# Substitutions in a nanobody against a bacterial DUF2958 protein

The target was a bacterial DUF2958 domain-containing protein.

Target sequence: MQDKLKFLEAFISKTQLIAIKNFLGTEEKDFYIAKINEVFETIKNMPKTYDTDGEGDSAIVYLHYFINDSDFYITEKDIEDEQLQAFGLVSLSGDEPELGYVPISELIDMNVELDLYWSHKTLKKVIEEF

Starting nanobody, numbered sequentially along its chain: QVQLQESGGGLVQAGGSLRLSCAASGRTFSIAVIGWFRQAPGKEREFVATVAWLTGNTVYADFVKGRFTLSRDNAKNMVYLQMNSLKPEDTAVYYCGAGNPARRIRKPSSYDYWGQGTQVTVSS

Predicted complex (target, then binder):
Amino acid sequence: MQDKLKFLEAFISKTQLIAIKNFLGTEEKDFYIAKINEVFETIKNMPKTYDTDGEGDSAIVYLHYFINDSDFYITEKDIEDEQLQAFGLVSLSGDEPELGYVPISELIDMNVELDLYWSHKTLKKVIEEF
Amino acid sequence: QVQLQESGGGLVQAGGSLRLSCAASGRTFSIAVIGWFRQAPGKEREFVATVAWLTGNTVYADFVKGRFTLSRDNAKNMVYLQMNSLKPEDTAVYYCGAGNPARRIRKPSSYDYWGQGTQVTVSS
């Protein structure tokens, strides 16, 4: 558990991670343990940049981050560059979403929340829900 | 299942204050955001404010203009809406809602669970 929490410091904002750790000492611990394990496995197994070779709208959104009215839908990662960049769909303040690269570290610095209830779905499905 | 119960509504003179409470029970770990909405007779539910459960990030409707403050107490499963400088236009039934998908937090359709509401009446 501690090794997974250490790894997730690069993918979950400090405020959210502190809250999760506090819940590990409560009757809700089993839920949060399961979510930590799910998120850890998702990030570990999601495609790296360049692996999605023309999937287009069929690419899977593995992570959803949100802050206020803004949403970030992540389809791939580039952990090898130590910059924690990801590719995905960005919707700022409810505006039309745009594809692009997203520095995960910048999202973390903004205090985004990782959506722990995200069900993996295609970019096509996400776009249709706008 | 999540159950929500509002309290703290009432009659207050213009310029006064009220503190609304939203108590969450049941599977509260399934909540990503809790929001306050209000509804005057003959109108649609109107967004007031919302808080992300784990980060505490808050967003307010423009008409709030610093008059309302949203806070949460995760240990007690409580969310509070402190309403100051109340105006007759604030008269409405106030509802708390809880949602699991965090997108479109200003839309009532994004919230899966609702309380029964508490009446706030602001007189001149």

All structures and changes in binding described here were predicted by computation, and none was measured.

## CDR2 and CDR1 along the target's helices and loops

The first candidate carried L54→I/N57→R in CDR2, and computed binding went down sharply. In the starting design, L54 lay against the target's helical residues Q16, A19 and F23, while N57 touched target I67 and hydrogen-bonded to both the backbone and side chain of N111. The variant could not be placed reliably on the target. Isoleucine branches closer to the backbone than leucine, and arginine is much longer than asparagine, so either could have spoiled the fit.

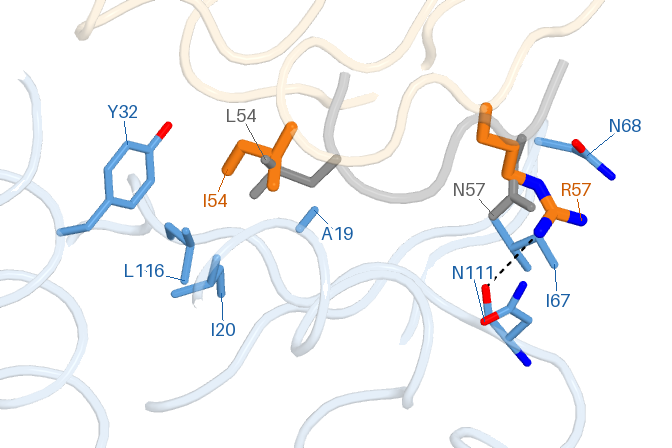
L54→I/N57→R is shown with old side chains in gray, new ones in orange and target residues, including A19, I67 and N111, in blue. Each close-up shows one of several predicted models, with close polar atoms joined by dashes; the description keeps to bonds found in a majority of the models.

With F29→P/L54→Y, predicted affinity stayed about level, and the starting sequence remained the working design. Proline in CDR1 kept the phenylalanine's contacts with target E28, F31 and Y32, along with the backbone hydrogen bond to Y117. Tyrosine at 54 gave up target A19 but kept Q16 and F23, reached E113 and L116, and hydrogen-bonded to Y32 and Y117. The site apparently had room for an aromatic ring, although one substitution could have offset the other.

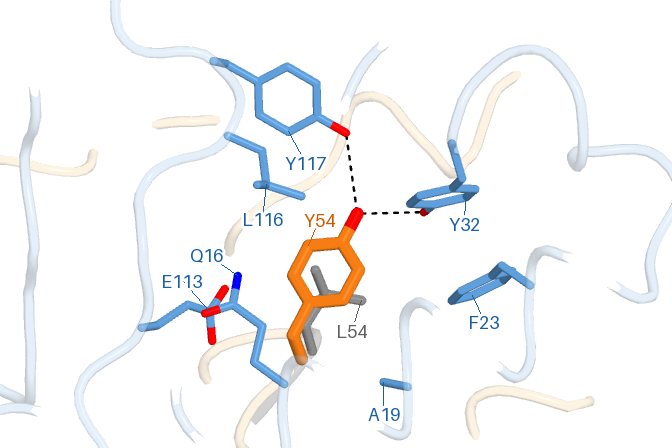
L54→Y is shown among target Q16, A19, F23, Y32, E113, L116 and Y117.

F29→I alone was disfavored by the calculation. Isoleucine retained target E28, F31 and the backbone hydrogen bond to Y117, but no longer met Y32. Because proline had kept that contact in the previous candidate, side-chain shape seemed a likelier cause than loss of the aromatic ring itself.

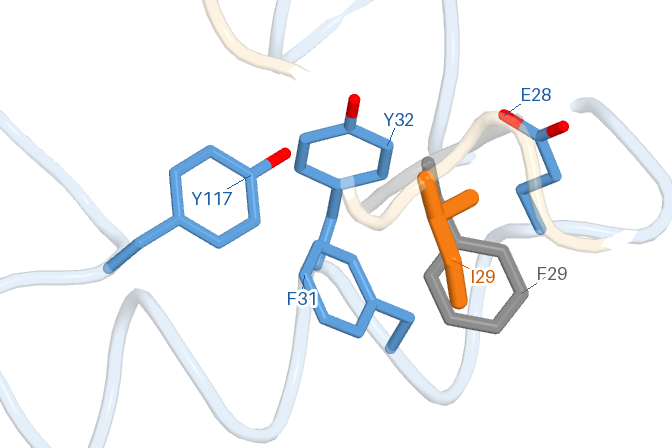
F29→I is shown beside target E28, F31, Y32 and Y117.

Predicted affinity was far lower for A32→Y/T58→N. The binder's small A32 had rested on target Y117, whereas T58 had only grazed target N68. No dependable pose emerged for the variant. A tyrosine crowding the space occupied by a methyl group was a plausible cause, but the pair did not separate this from the change in CDR2.

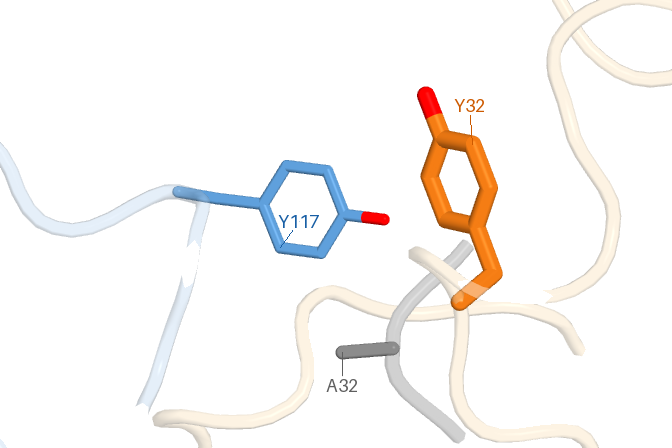
A32→Y is laid onto the earlier design's pose, next to target Y117.

The CDR1 pair I31→T/V33→P also sent computed binding steeply down. Binder I31 had made only marginal contact with target Y117, and V33 with target F66, so those contacts did not explain why the variant lacked a trustworthy pose. Proline removes a backbone NH and restricts the chain, which might have distorted the base of the loop, though threonine could also have contributed.

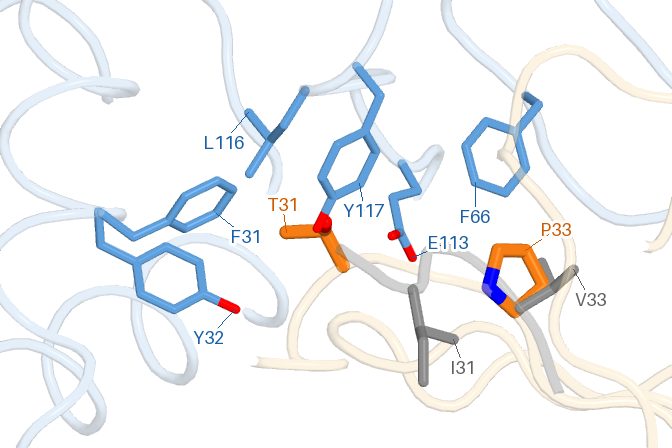
I31→T/V33→P is laid onto the earlier design's pose, with target residues including F66, E113 and Y117.

A52→Y in CDR2 gave a lower predicted affinity. Alanine had just brushed target F66 and E113, and tyrosine made fuller contact with F66. Elsewhere, binder L54 gained target I20 and binder R103 gained Y73. However, T28 lost its hydrogen bond to target E28, T55 its backbone hydrogen bond to E113, and N57 its contact with I67. The larger ring probably shifted the binder enough to trade well-placed polar contacts for less useful packing.

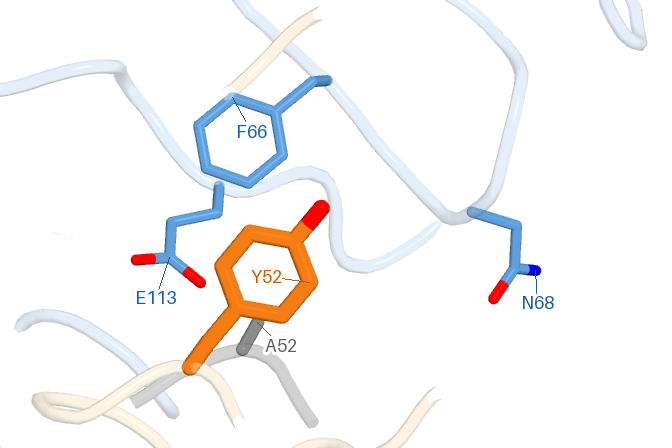
A52→Y is shown with target F66, N68 and E113.

## Around target E28, F23 and Y117

The calculation favored T28→R/N100→V, which became the working design. Binder T28 had hydrogen-bonded to target E28, whereas arginine made only glancing contact with it. In CDR3, both asparagine and valine lay against target Y117. Valine may have offered that ring a better nonpolar partner, and arginine may have benefited from the nearby negative charge. No new contact accounted for the gain, and neither substitution could be credited alone.

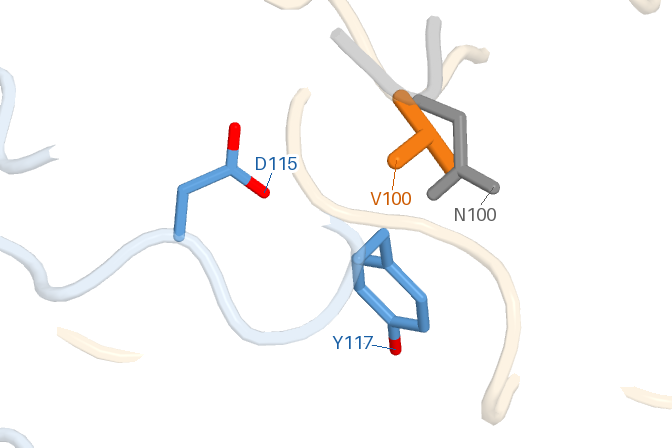
N100→V is shown near target D115 and Y117.

Computed binding fell a long way with R28→F/L54→S, and no reliable complex was obtained. Phenylalanine removed the positive charge near target E28, while serine put a small polar group where leucine had covered target Q16, A19 and F23. Since L54 had the more substantial contacts, loss of its hydrophobic bulk was the likelier explanation, though it was not isolated.

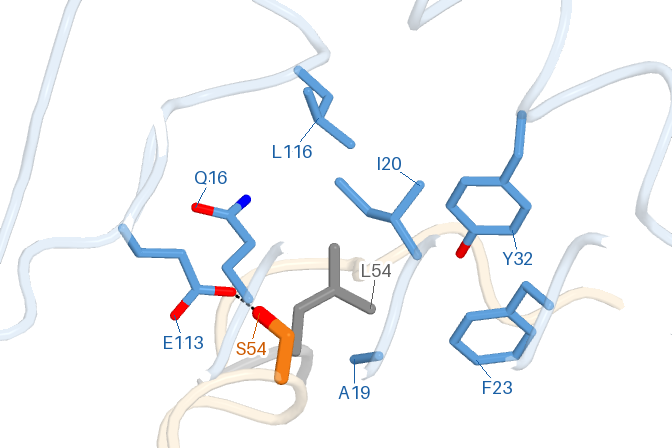
L54→S is shown with target residues including Q16, A19, I20 and F23.

For S30→R, predicted affinity was lower. Serine had scarcely reached target Y117, whereas arginine formed a salt bridge with target E28 and lay against F31 and Y117. At the same time, binder F29 lost its contact with target F31. The arginine may have displaced its neighbor, and an exposed salt bridge often repays little of the cost of ordering and desolvating a long charged side chain.

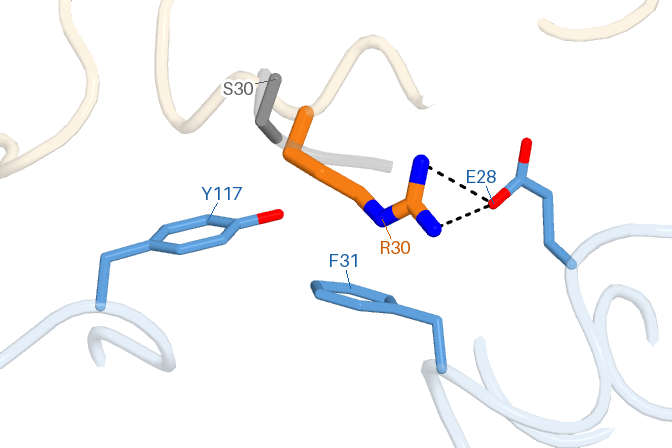
S30→R is shown beside target E28, F31 and Y117.

The single substitution L54→V was strongly disfavored by the calculation. Leucine's contacts with target Q16, A19 and F23 gave way to a model with no settled binding position. Valine is hydrophobic too, but shorter and branched at the β-carbon. Taken with the tolerated tyrosine and the poor isoleucine and serine candidates, this suggested that the site needed a side chain that was slim near the backbone and bulky farther out.

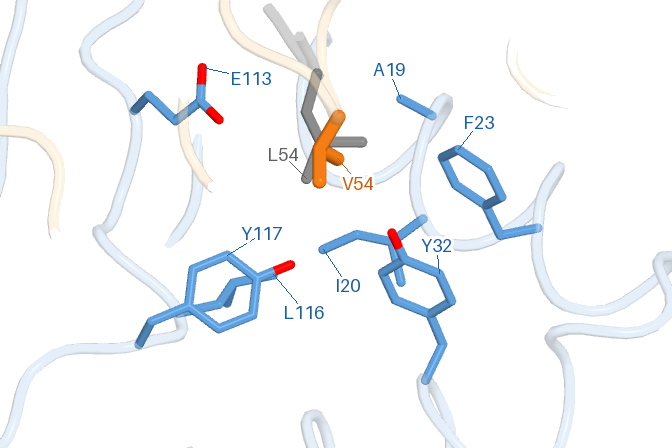
L54→V is shown among target residues including A19, I20, F23 and L116.

## CDR3 and the target's acidic residues

P101→A brought a large drop in computed binding. Proline had touched target D115 only lightly, and alanine made no consistent contact with the target. So small a difference did not explain the result. The proline ring more plausibly served to hold CDR3 in a shape suited to the interface.

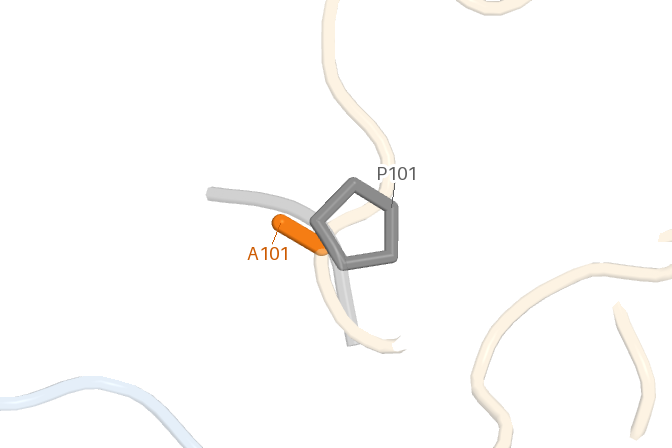
P101→A is shown with no target residue close enough to be drawn.

Predicted affinity was lower with V100→N/A102→G. Position 100 stayed against target Y117, while position 102 exchanged a faint contact with target D115 for equally faint ones with H64 and D71. Binder R28 and A32 gained target F23 and F66, respectively, and R103 gained a backbone hydrogen bond to D71, but R106 lost its packing against target D69. A more polar partner for Y117 or a more flexible loop could each have been responsible.

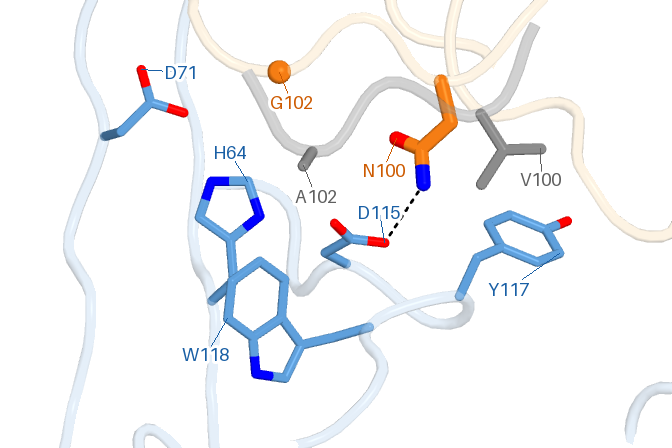
V100→N/A102→G is shown with target H64, D71, D115, Y117 and W118.

The charge reversal R106→E left computed binding essentially unchanged and was not kept. Arginine had lain against target D69 and formed a salt bridge with it. Glutamate remained in contact despite bringing like charges together. This suggested that the salt bridge contributed little, perhaps because water screened the charges.

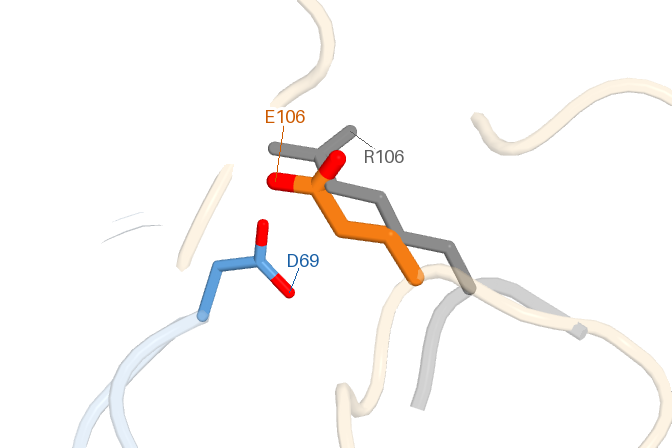
R106→E is shown next to target D69.

## CDR2 and the flanking loops

The calculation heavily disfavored N57→H. Asparagine had rested on target I67 and hydrogen-bonded to the backbone and side chain of N111, whereas histidine merely skimmed target N68. Binder T55 also lost its backbone hydrogen bond to E113, and a new contact between binder R104 and target F130 did not compensate. Histidine can donate and accept hydrogen bonds, but its ring apparently could not reproduce the geometry of the smaller amide.

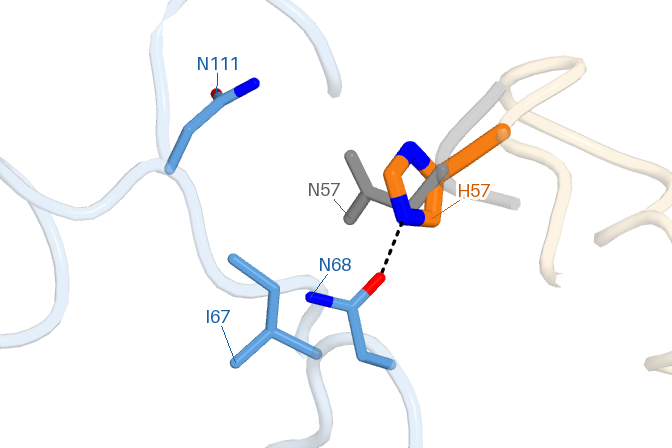
N57→H is shown with target I67, N68 and N111.

L54→K/R103→P had a much lower predicted affinity and no credible pose. Lysine brought a charge to the site where leucine had met target Q16, A19 and F23. Proline removed an arginine that had lain against target F130 and held E129 through a salt bridge and a hydrogen bond to its backbone. Burying a charge, losing those contacts and constraining CDR3 were all possible causes.

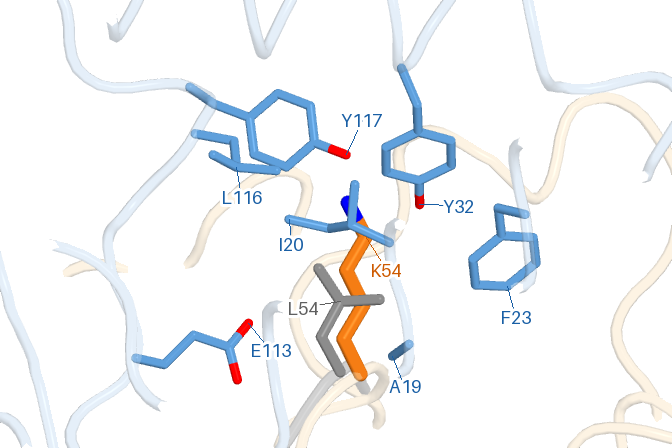
L54→K is laid onto the earlier design's pose, among target residues including A19, I20 and F23.

The calculation was about neutral toward F29→Y/V59→L, so the working design stayed as it was. Tyrosine reproduced the phenylalanine's contacts with target E28 and F31 and its backbone hydrogen bond to Y117. Leucine kept valine's contact with target N68 and extended to D69. Both conservative substitutions seemed to be accommodated, with no net benefit from the added atoms.

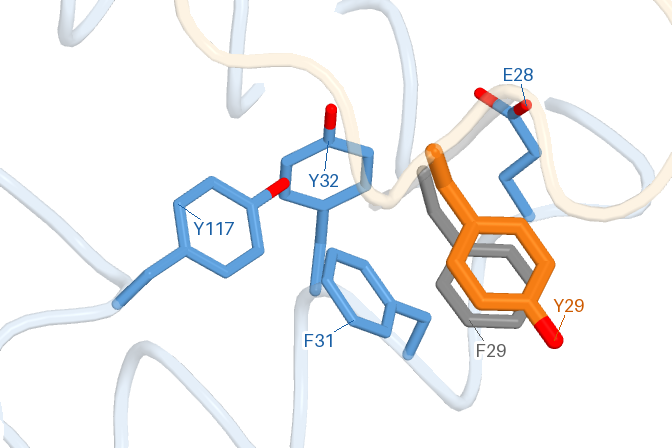
F29→Y is shown beside target E28, F31, Y32 and Y117.

## The target loop carrying D115 and Y117

Computed binding went up with A102→R, and the substitution joined R28 and V100 in the working design. Alanine had grazed target D115, and arginine had no persistent target partner in this model. Binder A52 and P101 both gained packing against target F66, and P101 also settled against D115, while R106 lost its packing on target D69. The benefit may therefore have come from an adjusted loop position, since the arginine's own contacts did not explain it.

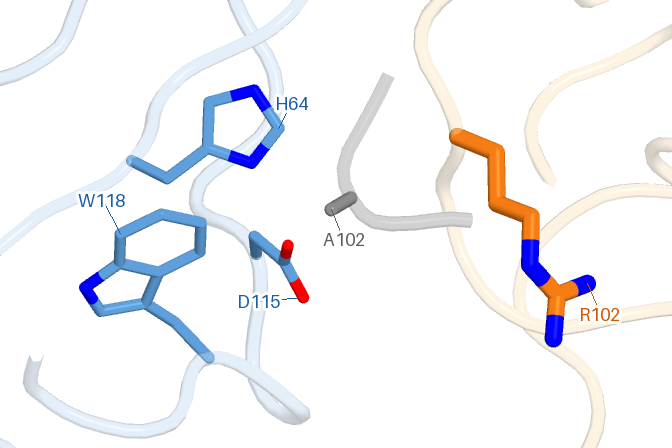
A102→R is shown near target H64, D115 and W118.

I31→A gave a higher predicted affinity and was carried forward. Isoleucine had been at the edge of contact with target Y117, whereas alanine made a backbone hydrogen bond to it. Binder F29 gave up its own backbone bond to Y117 and its contact with target F31, while R28 settled against target E28 and F31. Target F66 gained binder A32 as a partner and lost P101. Removing the branched side chain probably allowed CDR1 to sit differently against the target.

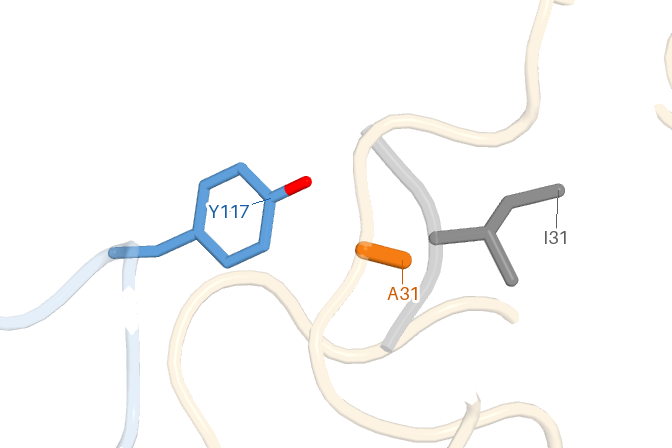
I31→A is shown next to target Y117.

## The whole interface

The best design overall carried T28→R/I31→A/N100→V/A102→R. Its predicted affinity was far higher than that of the starting nanobody, and its interface was modelled with confidence.

Final sequence: QVQLQESGGGLVQAGGSLRLSCAASGRRFSAAVIGWFRQAPGKEREFVATVAWLTGNTVYADFVKGRFTLSRDNAKNMVYLQMNSLKPEDTAVYYCGAGVPRRRIRKPSSYDYWGQGTQVTVSS

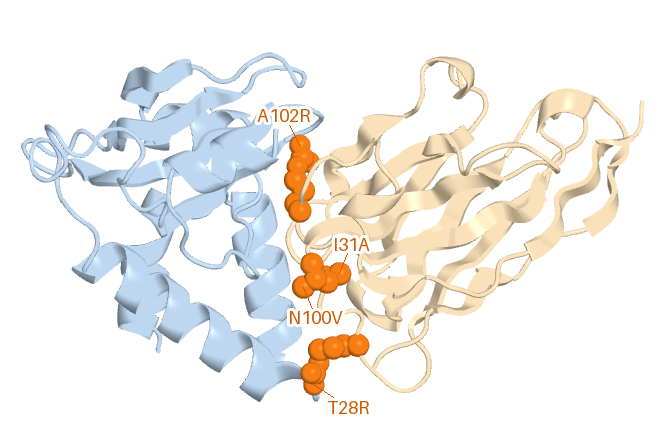
The whole final complex is shown with the target in pale blue, the binder in pale orange and side chains that differ from the start as orange spheres.

For this target, the predictions favored keeping the center of CDR2 intact. In the final model, binder L54 filled a largely hydrophobic site lined by target Q16, A19, I20, F23, Y32 and L116. That position appeared to need leucine's reach and shape, with tyrosine tolerated in one pair. Beside it, the small polar T55 and N57 supplied hydrogen bonds to target E113 and N111.

In CDR1, the calculation favored a small residue at 31, bonding through its backbone to target Y117. The favored pair R28 and V100 provided a salt bridge to target E28 and a nonpolar partner for Y117, though their separate contributions remained unknown. CDR3 did best with proline at 101 and arginine at 102, which in the final model lay against target H64 and F66, hydrogen-bonded to the backbones of N68 and S70, and formed a salt bridge with D71. The charge at binder position 106 mattered little.

The predictions argued against valine at 54, histidine at 57, alanine at 101, isoleucine at 29, and large replacements for S30 or A52. Less directly, paired substitutions cautioned against isoleucine, serine or lysine at 54, bulk at 32, and proline at 33 or 103. Added contacts were not enough in themselves, and the favored designs refined CDR1 and CDR3 while preserving the hydrophobic fit and hydrogen bonds of CDR2.